The target is a SWIM-type domain-containing protein from Macrococcus.

Target sequence: MNWRSYFKPIILERGKMYCEDDLVEVTYIDKTSINTIVYGTEDYEVEIENIDTDDMTMICDCPYALNDNYCKHIAASMMVFEELEGTVQKTNKKKQNKN

Starting antibody Fv, numbered sequentially along each chain: VH: QVQLQESGPGLVKPSETLSLTCTVSGGSITTKNIDWGWIRQPPGKGLEWIGSIFYRGSTNYNPSLKSRVTISVDTSKNQFSLKMNSMTAADTAVYYCARQVVAPKIGGKVIVVGGIDYWGQGTLVTVSS VL: QSALTQPPSVSGAPGQRVAISCTGSSANLGPGGYVHWYQQLPRTAPKLLIYGDSNRASGVPDRFSGSQSGTSASLVITGLQPEDEADYFCQSFDRRLNQVVFGTGTKVTVL

Structure prediction before any mutation:
Amino acid sequence: MNWRSYFKPIILERGKMYCEDDLVEVTYIDKTSINTIVYGTEDYEVEIENIDTDDMTMICDCPYALNDNYCKHIAASMMVFEELEGTVQKTNKKKQNKN
Amino acid sequence: QVQLQESGPGLVKPSETLSLTCTVSGGSITTKNIDWGWIRQPPGKGLEWIGSIFYRGSTNYNPSLKSRVTISVDTSKNQFSLKMNSMTAADTAVYYCARQVVAPKIGGKVIVVGGIDYWGQGTLVTVSS
Amino acid sequence: QSALTQPPSVSGAPGQRVAISCTGSSANLGPGGYVHWYQQLPRTAPKLLIYGDSNRASGVPDRFSGSQSGTSASLVITGLQPEDEADYFCQSFDRRLNQVVFGTGTKVTVL
């Protein structure tokens, strides 16, 4: 699944800036989920579950996300998950992605 | 190379507050993807997680203890601390500070994801009148 | 409140294989979650043995191995040695209660 397709290009760029500025605290991560606190003027909590499935959910408590938009905080958290997933699961990606 | 050392009183009276400090050496408390935790073990019994703190201030507490626990961090001293109110005999235990690795290092090998890679040596706290 | 369930004790002769189970629920030991194992020698702090289900910590011999399936995890010690006599704890994270959870502990006795 291409999770970037949920986001406007400017939102992805803003999310990347949060990662580059080290403003994403991972509070929980497992094989298919990540929870974060994203720091800014206000601090926001992000919860992403069932990643790479049809049941994936992406939740943030910021005002933009509460209006049914995919926010920069969610984008930043997915970028962190993607980078960390590559570190943890580098040996398994080939077979399951080809199906 | 990271070392953790607990300090504080070994004896606490019933109803009083326990105060412990953990000094981190051989590494910085301001490390990303690390939570600094407290765990206790009653003599001859199992391990109970008390809670943790990230250096920027976010905390997570065991729900059964949350009402009487405060964990804090002092980055200038490379220390984090535990306060536990309303101590009783049931709180007599060895108290450990711990380094919890929340996420792997970027670009590195598979690293402790949600586990504890360094423990302090532990300090016995006895609650007695 | 909730703990992962381990047998209270297991034993074996030197050179034998022992296995320690760690059983939880979908909330605290599900297929997406990670399980870690600690060895605690008498009167010492625990030390990390296995992390992320099956990865050995630095300096841990390859006779220690871990696995996870369903809501259970297992630590296996092959070629049992006298110095393996210790308490062993599993650990995971309970997503419903948002807390670190330890197993009840298993004493390994070398006969």

All structures and binding effects here are computed, and none has been tested experimentally.

## Light-chain Y34M+F93Y

Light-chain Y34 in CDR-L1 rests against target D30 and K31, and F93 in CDR-L3 against target Y28. The Y34M+F93Y mutant is predicted to be a far weaker binder than the starting design, which is kept. It has no reliable pose. Losing the ring at 34 may matter, but the two swaps cannot be separated here.

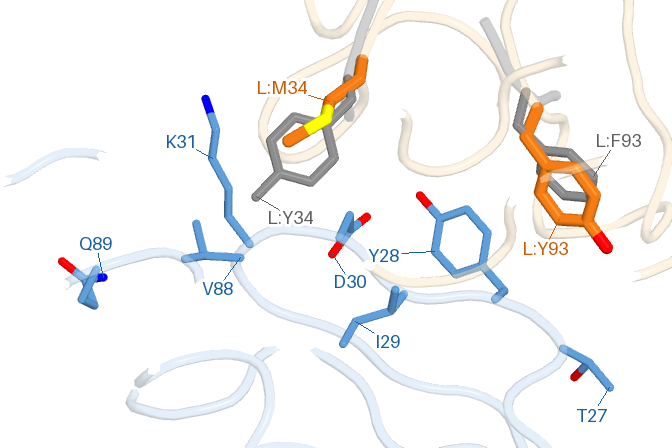
Light-chain Y34M+F93Y near target Y28, D30 and K31, with old side chains gray, new ones orange and target residues blue. In every panel, a dashed line is a polar contact in that particular model; the discussion ignores those that don't recur across predictions.

## Heavy-chain G107A

Heavy-chain G107 in CDR-H3 has no lasting contact with the target. Next to the starting design, G107A is predicted to bind worse and is dropped. Its pose is uncertain. The loop may need a backbone shape that glycine adopts more easily than other residues.

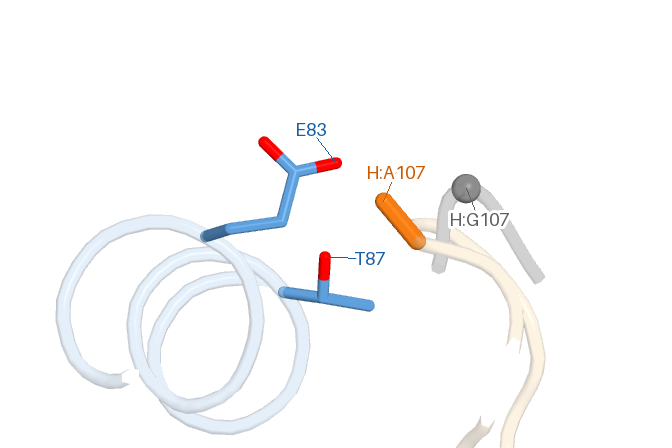
Heavy-chain G107A near target E83 and T87.

## Light-chain Y34D

This swap replaces only light-chain Y34, the ring against target D30 and K31. Carrying Y34D, the binder is expected to bind far worse than the starting design, which stays. No dependable pose emerges. Aspartate could in principle pair with K31, but it probably cannot replace the ring's broad packing surface.

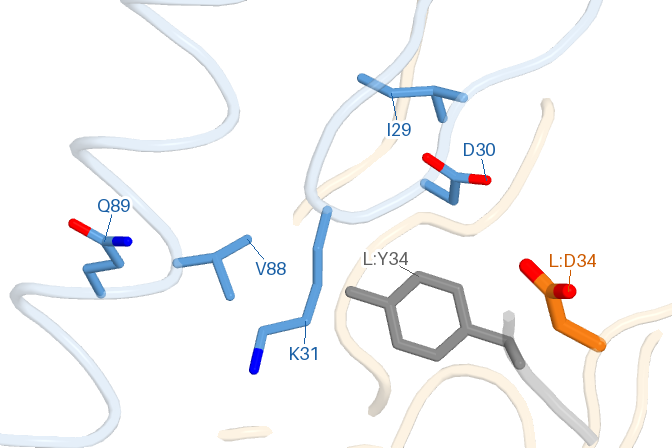
Light-chain Y34D near target D30 and K31.

## Heavy-chain S58R

Heavy-chain S58 in CDR-H2 hydrogen-bonds to target E25. The S58R mutant is predicted to bind more avidly than the starting design and becomes the best design so far. Arginine forms a salt bridge with E25 and lies against target T27 and I37. The gain likely comes from matching the acid's charge while covering more of the target's strands.

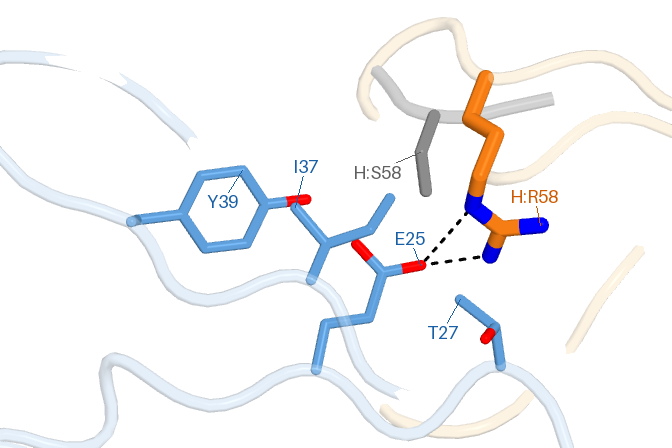
Heavy-chain S58R with target E25, T27 and I37.

## Heavy-chain G107L + light-chain F93Y

Heavy-chain G107 now grazes target T87, and light-chain F93 sits against target Y28. Bearing G107L+F93Y, the binder is predicted to bind less strongly than the best design so far, so neither swap is kept. Y93 still meets Y28, but L107 finds no stable partner and heavy-chain I106 loses target E83. A disturbed CDR-H3 would fit the G107A result, though F93Y may contribute.

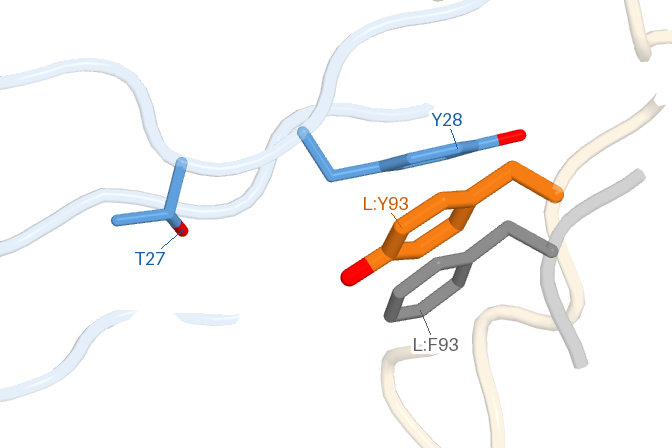
Light-chain F93Y with target T27 and Y28.

## Light-chain N55L+Q99A

Light-chain N55 in CDR-L2 only brushes target K95, and Q99 in CDR-L3 makes no consistent contact. The N55L+Q99A mutant is a stronger predicted binder than the best design so far, and both swaps are carried forward. L55 packs against K95, A99 stays out of contact, and heavy-chain V110 loses target V88. Leucine may suit the lysine's hydrocarbon stem, but neither swap is tried alone.

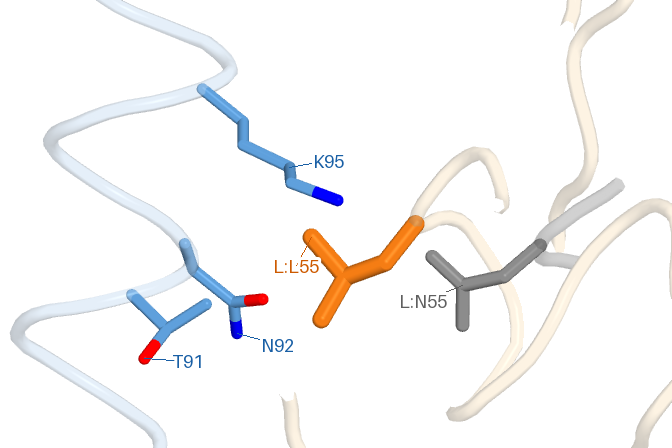
Light-chain N55L near target T91, N92 and K95.

## Heavy-chain V113T

Heavy-chain V113 in CDR-H3 contacts target I29. Next to the best design so far, V113T is predicted to bind about equally well and is not adopted. Threonine keeps the I29 contact, probably because it shares valine's branched shape, although light-chain L55 loses target K95.

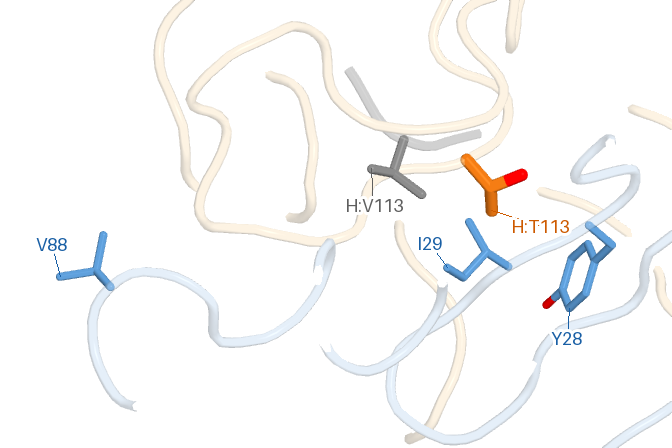
Heavy-chain V113T near target Y28, I29 and V88.

## Heavy-chain F54Y

Heavy-chain F54 in CDR-H2 lies against target E25. Carrying F54Y, the binder is expected to bind much like the best design so far, so phenylalanine stays. Tyrosine packs against the same residue, and its hydroxyl appears to add nothing.

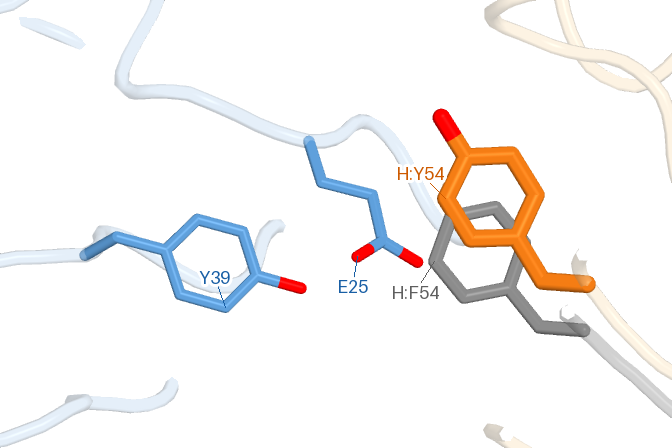
Heavy-chain F54Y near target E25 and Y39.

## Heavy-chain P104I+I106L

In CDR-H3, heavy-chain P104 and I106 rest on target helix residues L84 and E83, respectively. The P104I+I106L mutant is predicted to bind less avidly than the best design so far and is discarded. Neither new residue holds a contact. Heavy-chain A103 and V110 pick up L84, while heavy-chain K32, V102 and V113 lose their packing on target D22, T27 and I29. This suggests the loop sits differently, even though both replacements are hydrophobic.

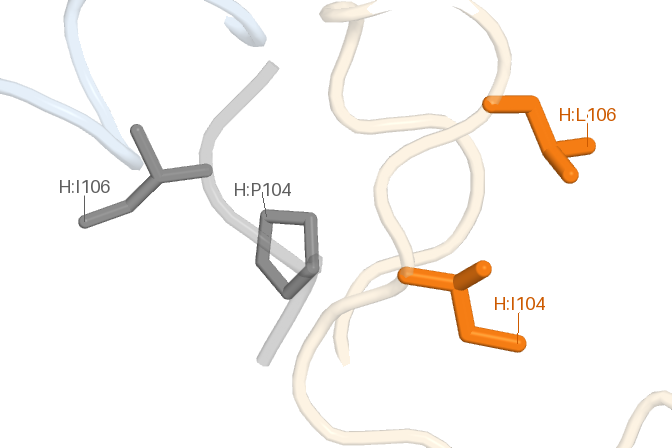
Heavy-chain P104I+I106L, with the old binder overlaid on the new pose and no target residue near enough to draw.

## Heavy-chain P104F+I106P

The same heavy-chain pair, P104 on target L84 and I106 on target E83, takes different replacements. Bearing P104F+I106P, the binder is predicted to bind less strongly than the best design so far, which stands. P106 keeps E83, but F104 hardly reaches L84. The original pair may shape the loop to fit the helix, though neither position is isolated.

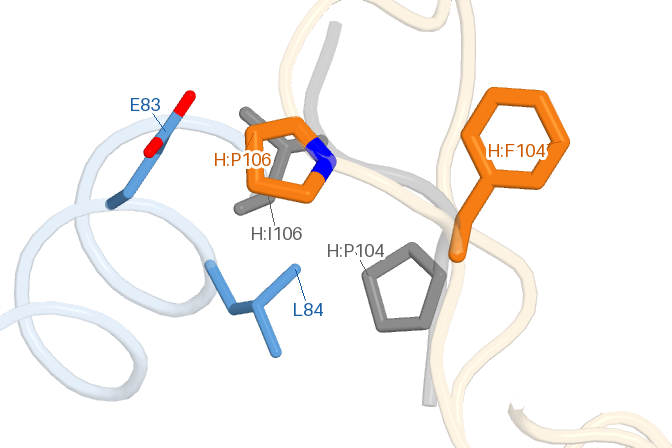
Heavy-chain P104F+I106P with target E83 and L84.

## Light-chain F93L+R95S

Light-chain F93 and R95 in CDR-L3 both contact target Y28. R95 also forms salt bridges with target D30 and E49 and a hydrogen bond with S33. The F93L+R95S mutant is a weaker predicted binder than the best design so far and is set aside. Both new residues still touch Y28, but the polar links are gone. Their loss is a plausible cause, as is removing the ring at 93.

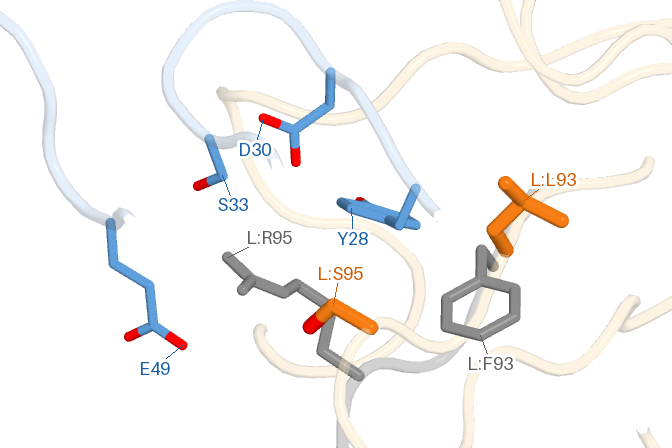
Light-chain F93L+R95S with target Y28, D30, S33 and E49.

## Heavy-chain A103S

Heavy-chain A103 in CDR-H3 sits against target V26. Next to the best design so far, A103S is predicted to bind worse and is not kept. Serine leaves V26 and just skims target L84. Light-chain Y34 gains packing and a hydrogen bond with target E85, while heavy-chain D35 comes close to the like-charged target E25. A hydroxyl probably suits the hydrophobic V26 and L84 surface poorly.

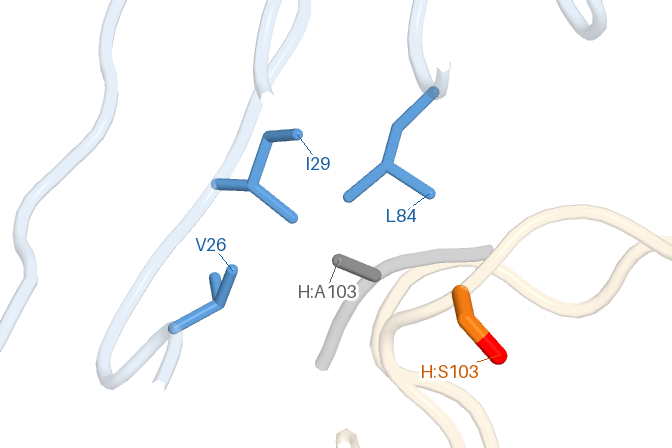
Heavy-chain A103S near target V26, I29 and L84.

## Light-chain Y51L

Light-chain Y51 is a framework residue in marginal contact with target K95. Carrying Y51L, the binder is expected to bind far worse than the best design so far, so the swap is dropped. L51 has no persistent contact, and heavy-chain V102, P104 and I106 lose target T27, L84 and E83. Heavy-chain A103 gains L84, R58 gains target I37, and D35 approaches target E25. The effect seems indirect, perhaps through the seating of CDR-H3.

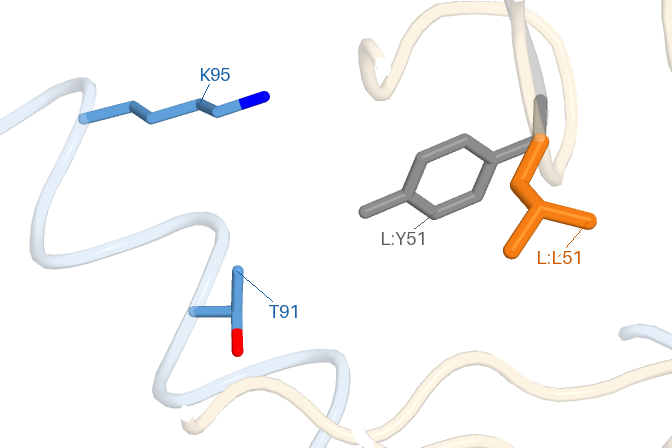
Light-chain Y51L near target T91 and K95.

## Light-chain Y51N

Light-chain Y51, at the edge of target K95, becomes asparagine this time. The Y51N mutant is predicted to bind more avidly than the best design so far and replaces it. Like leucine, N51 makes no lasting target contact, so the contacts do not explain the gain.

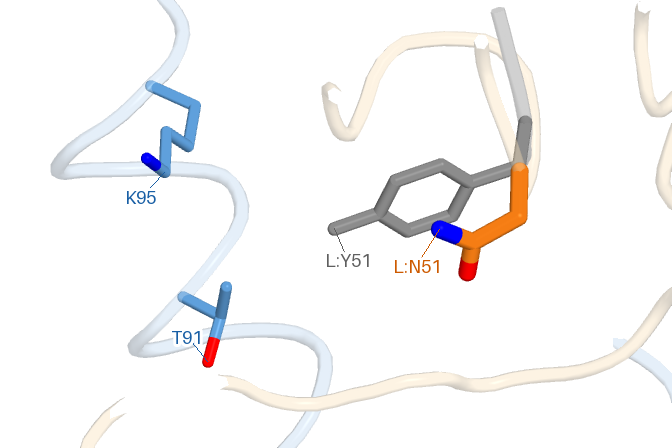
Light-chain Y51N near target T91 and K95.

## Heavy-chain A103W

This swap puts a large ring in place of heavy-chain A103, which contacts target V26. Bearing A103W, the binder has about the same predicted strength as the best design so far, and alanine is retained. Tryptophan spans V26 and target L84, and light-chain Y34 gains a hydrogen bond to target E85 and packing on V88. Heavy-chain V102 loses target V26 and T27, so gains and losses may cancel.

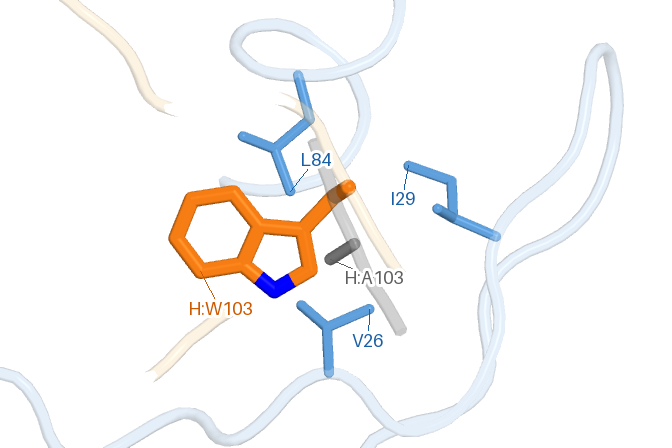
Heavy-chain A103W with target V26, I29 and L84.

## Heavy-chain A103R

Heavy-chain A103, against target V26, now takes a positive charge. The A103R mutant is predicted to be a far weaker binder than the best design so far and is discarded. It cannot be placed with confidence. Since tryptophan is tolerated and serine loses ground, polarity is a likelier problem than size.

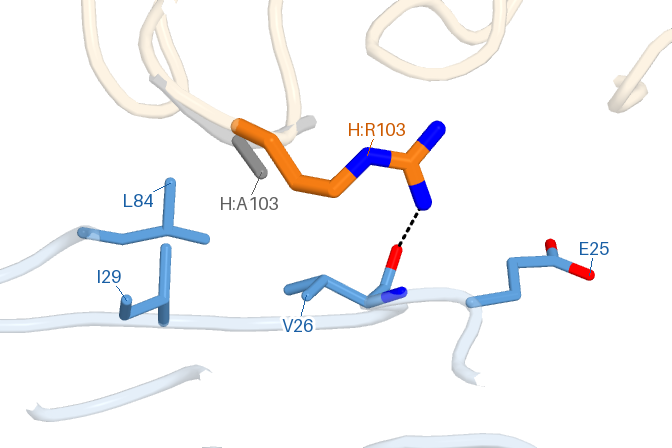
Heavy-chain A103R near target E25, V26 and L84.

## Light-chain Y34K

Lysine replaces light-chain Y34 beside target D30 and K31. Next to the best design so far, Y34K is predicted to bind far worse, and tyrosine stays. Again there is no reliable pose. With either charge faring so poorly, the site probably depends on the ring's packing.

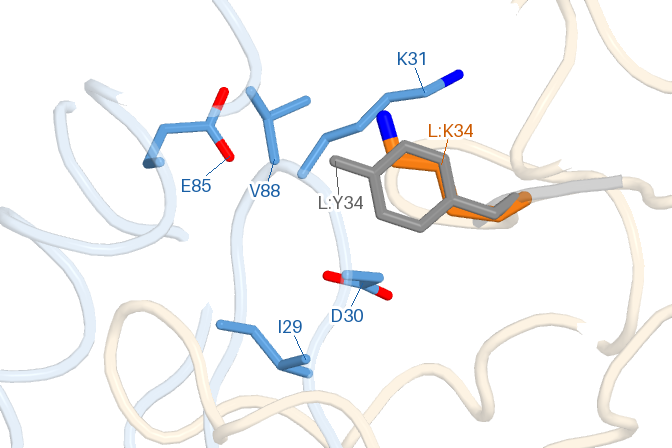
Light-chain Y34K overlaid on the earlier design's pose, near target D30, K31 and E85.

## Light-chain R95Y

Light-chain R95 lies against target Y28, hydrogen-bonds to S33 and forms a salt bridge with E49. Carrying R95Y, the binder is expected to bind far worse than the best design so far, and the swap is not kept. Its pose is uncertain. Tyrosine cannot form the salt bridge, which suggests that arginine's charge and reach matter here.

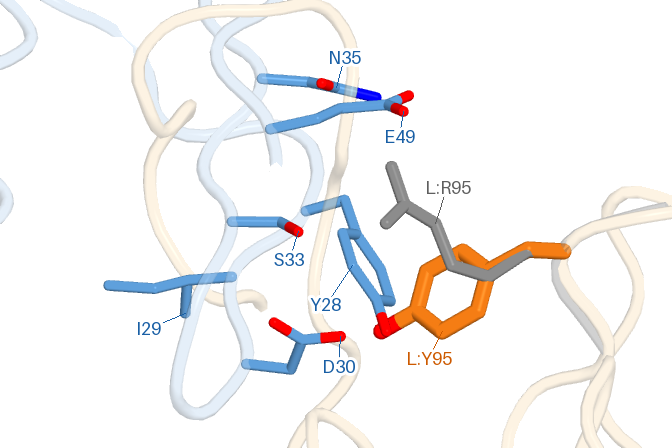
Light-chain R95Y overlaid on the earlier design's pose, near target Y28, S33 and E49.

## Final design

The best design overall combines heavy-chain S58R with light-chain Y51N+N55L+Q99A. It is predicted to bind far better than the starting design, with moderate confidence in the modeled interface.

Final sequence: VH: QVQLQESGPGLVKPSETLSLTCTVSGGSITTKNIDWGWIRQPPGKGLEWIGSIFYRGRTNYNPSLKSRVTISVDTSKNQFSLKMNSMTAADTAVYYCARQVVAPKIGGKVIVVGGIDYWGQGTLVTVSS VL: QSALTQPPSVSGAPGQRVAISCTGSSANLGPGGYVHWYQQLPRTAPKLLINGDSLRASGVPDRFSGSQSGTSASLVITGLQPEDEADYFCQSFDRRLNAVVFGTGTKVTVL

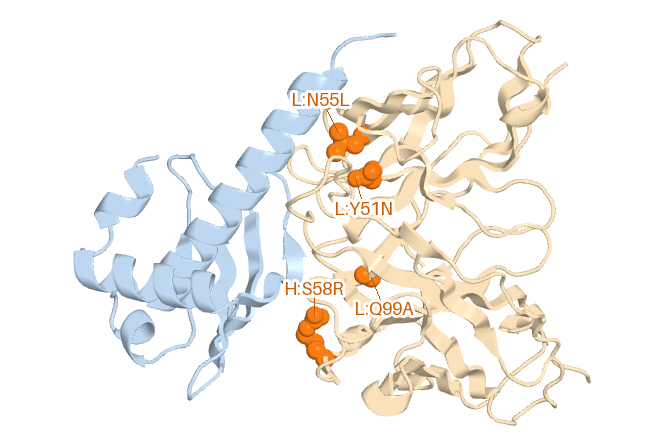
The final complex, with the target pale blue, the binder pale orange and side chains changed from the start as orange spheres.

## What the target wants

The predictions favor positive side chains facing the target's acids: heavy-chain R58 at E25, light-chain R95 at E49 and the unvaried heavy-chain K32 at D22. They also favor tyrosine at light-chain 34 against target D30 and K31. That lysine is held by light-chain D53, Q68 and the CDR-L1 backbone.

Nonpolar CDR-H3 residues cover target V26 and the helix around L84, with heavy-chain A103, P104 and I106 worth keeping, along with G107 for likely loop shape. Light-chain L55 ends up against target T91 and N92, though its benefit is inseparable from Q99A. Asparagine is preferred at light-chain 51 for reasons that remain unclear. Heavy-chain F54Y, A103W and V113T are tolerated without gain.

The predictions argue against charge at light-chain 34, polar residues at heavy-chain 103, leucine at light-chain 51, and replacing heavy-chain G107, the heavy-chain P104 and I106 pair, or light-chain R95.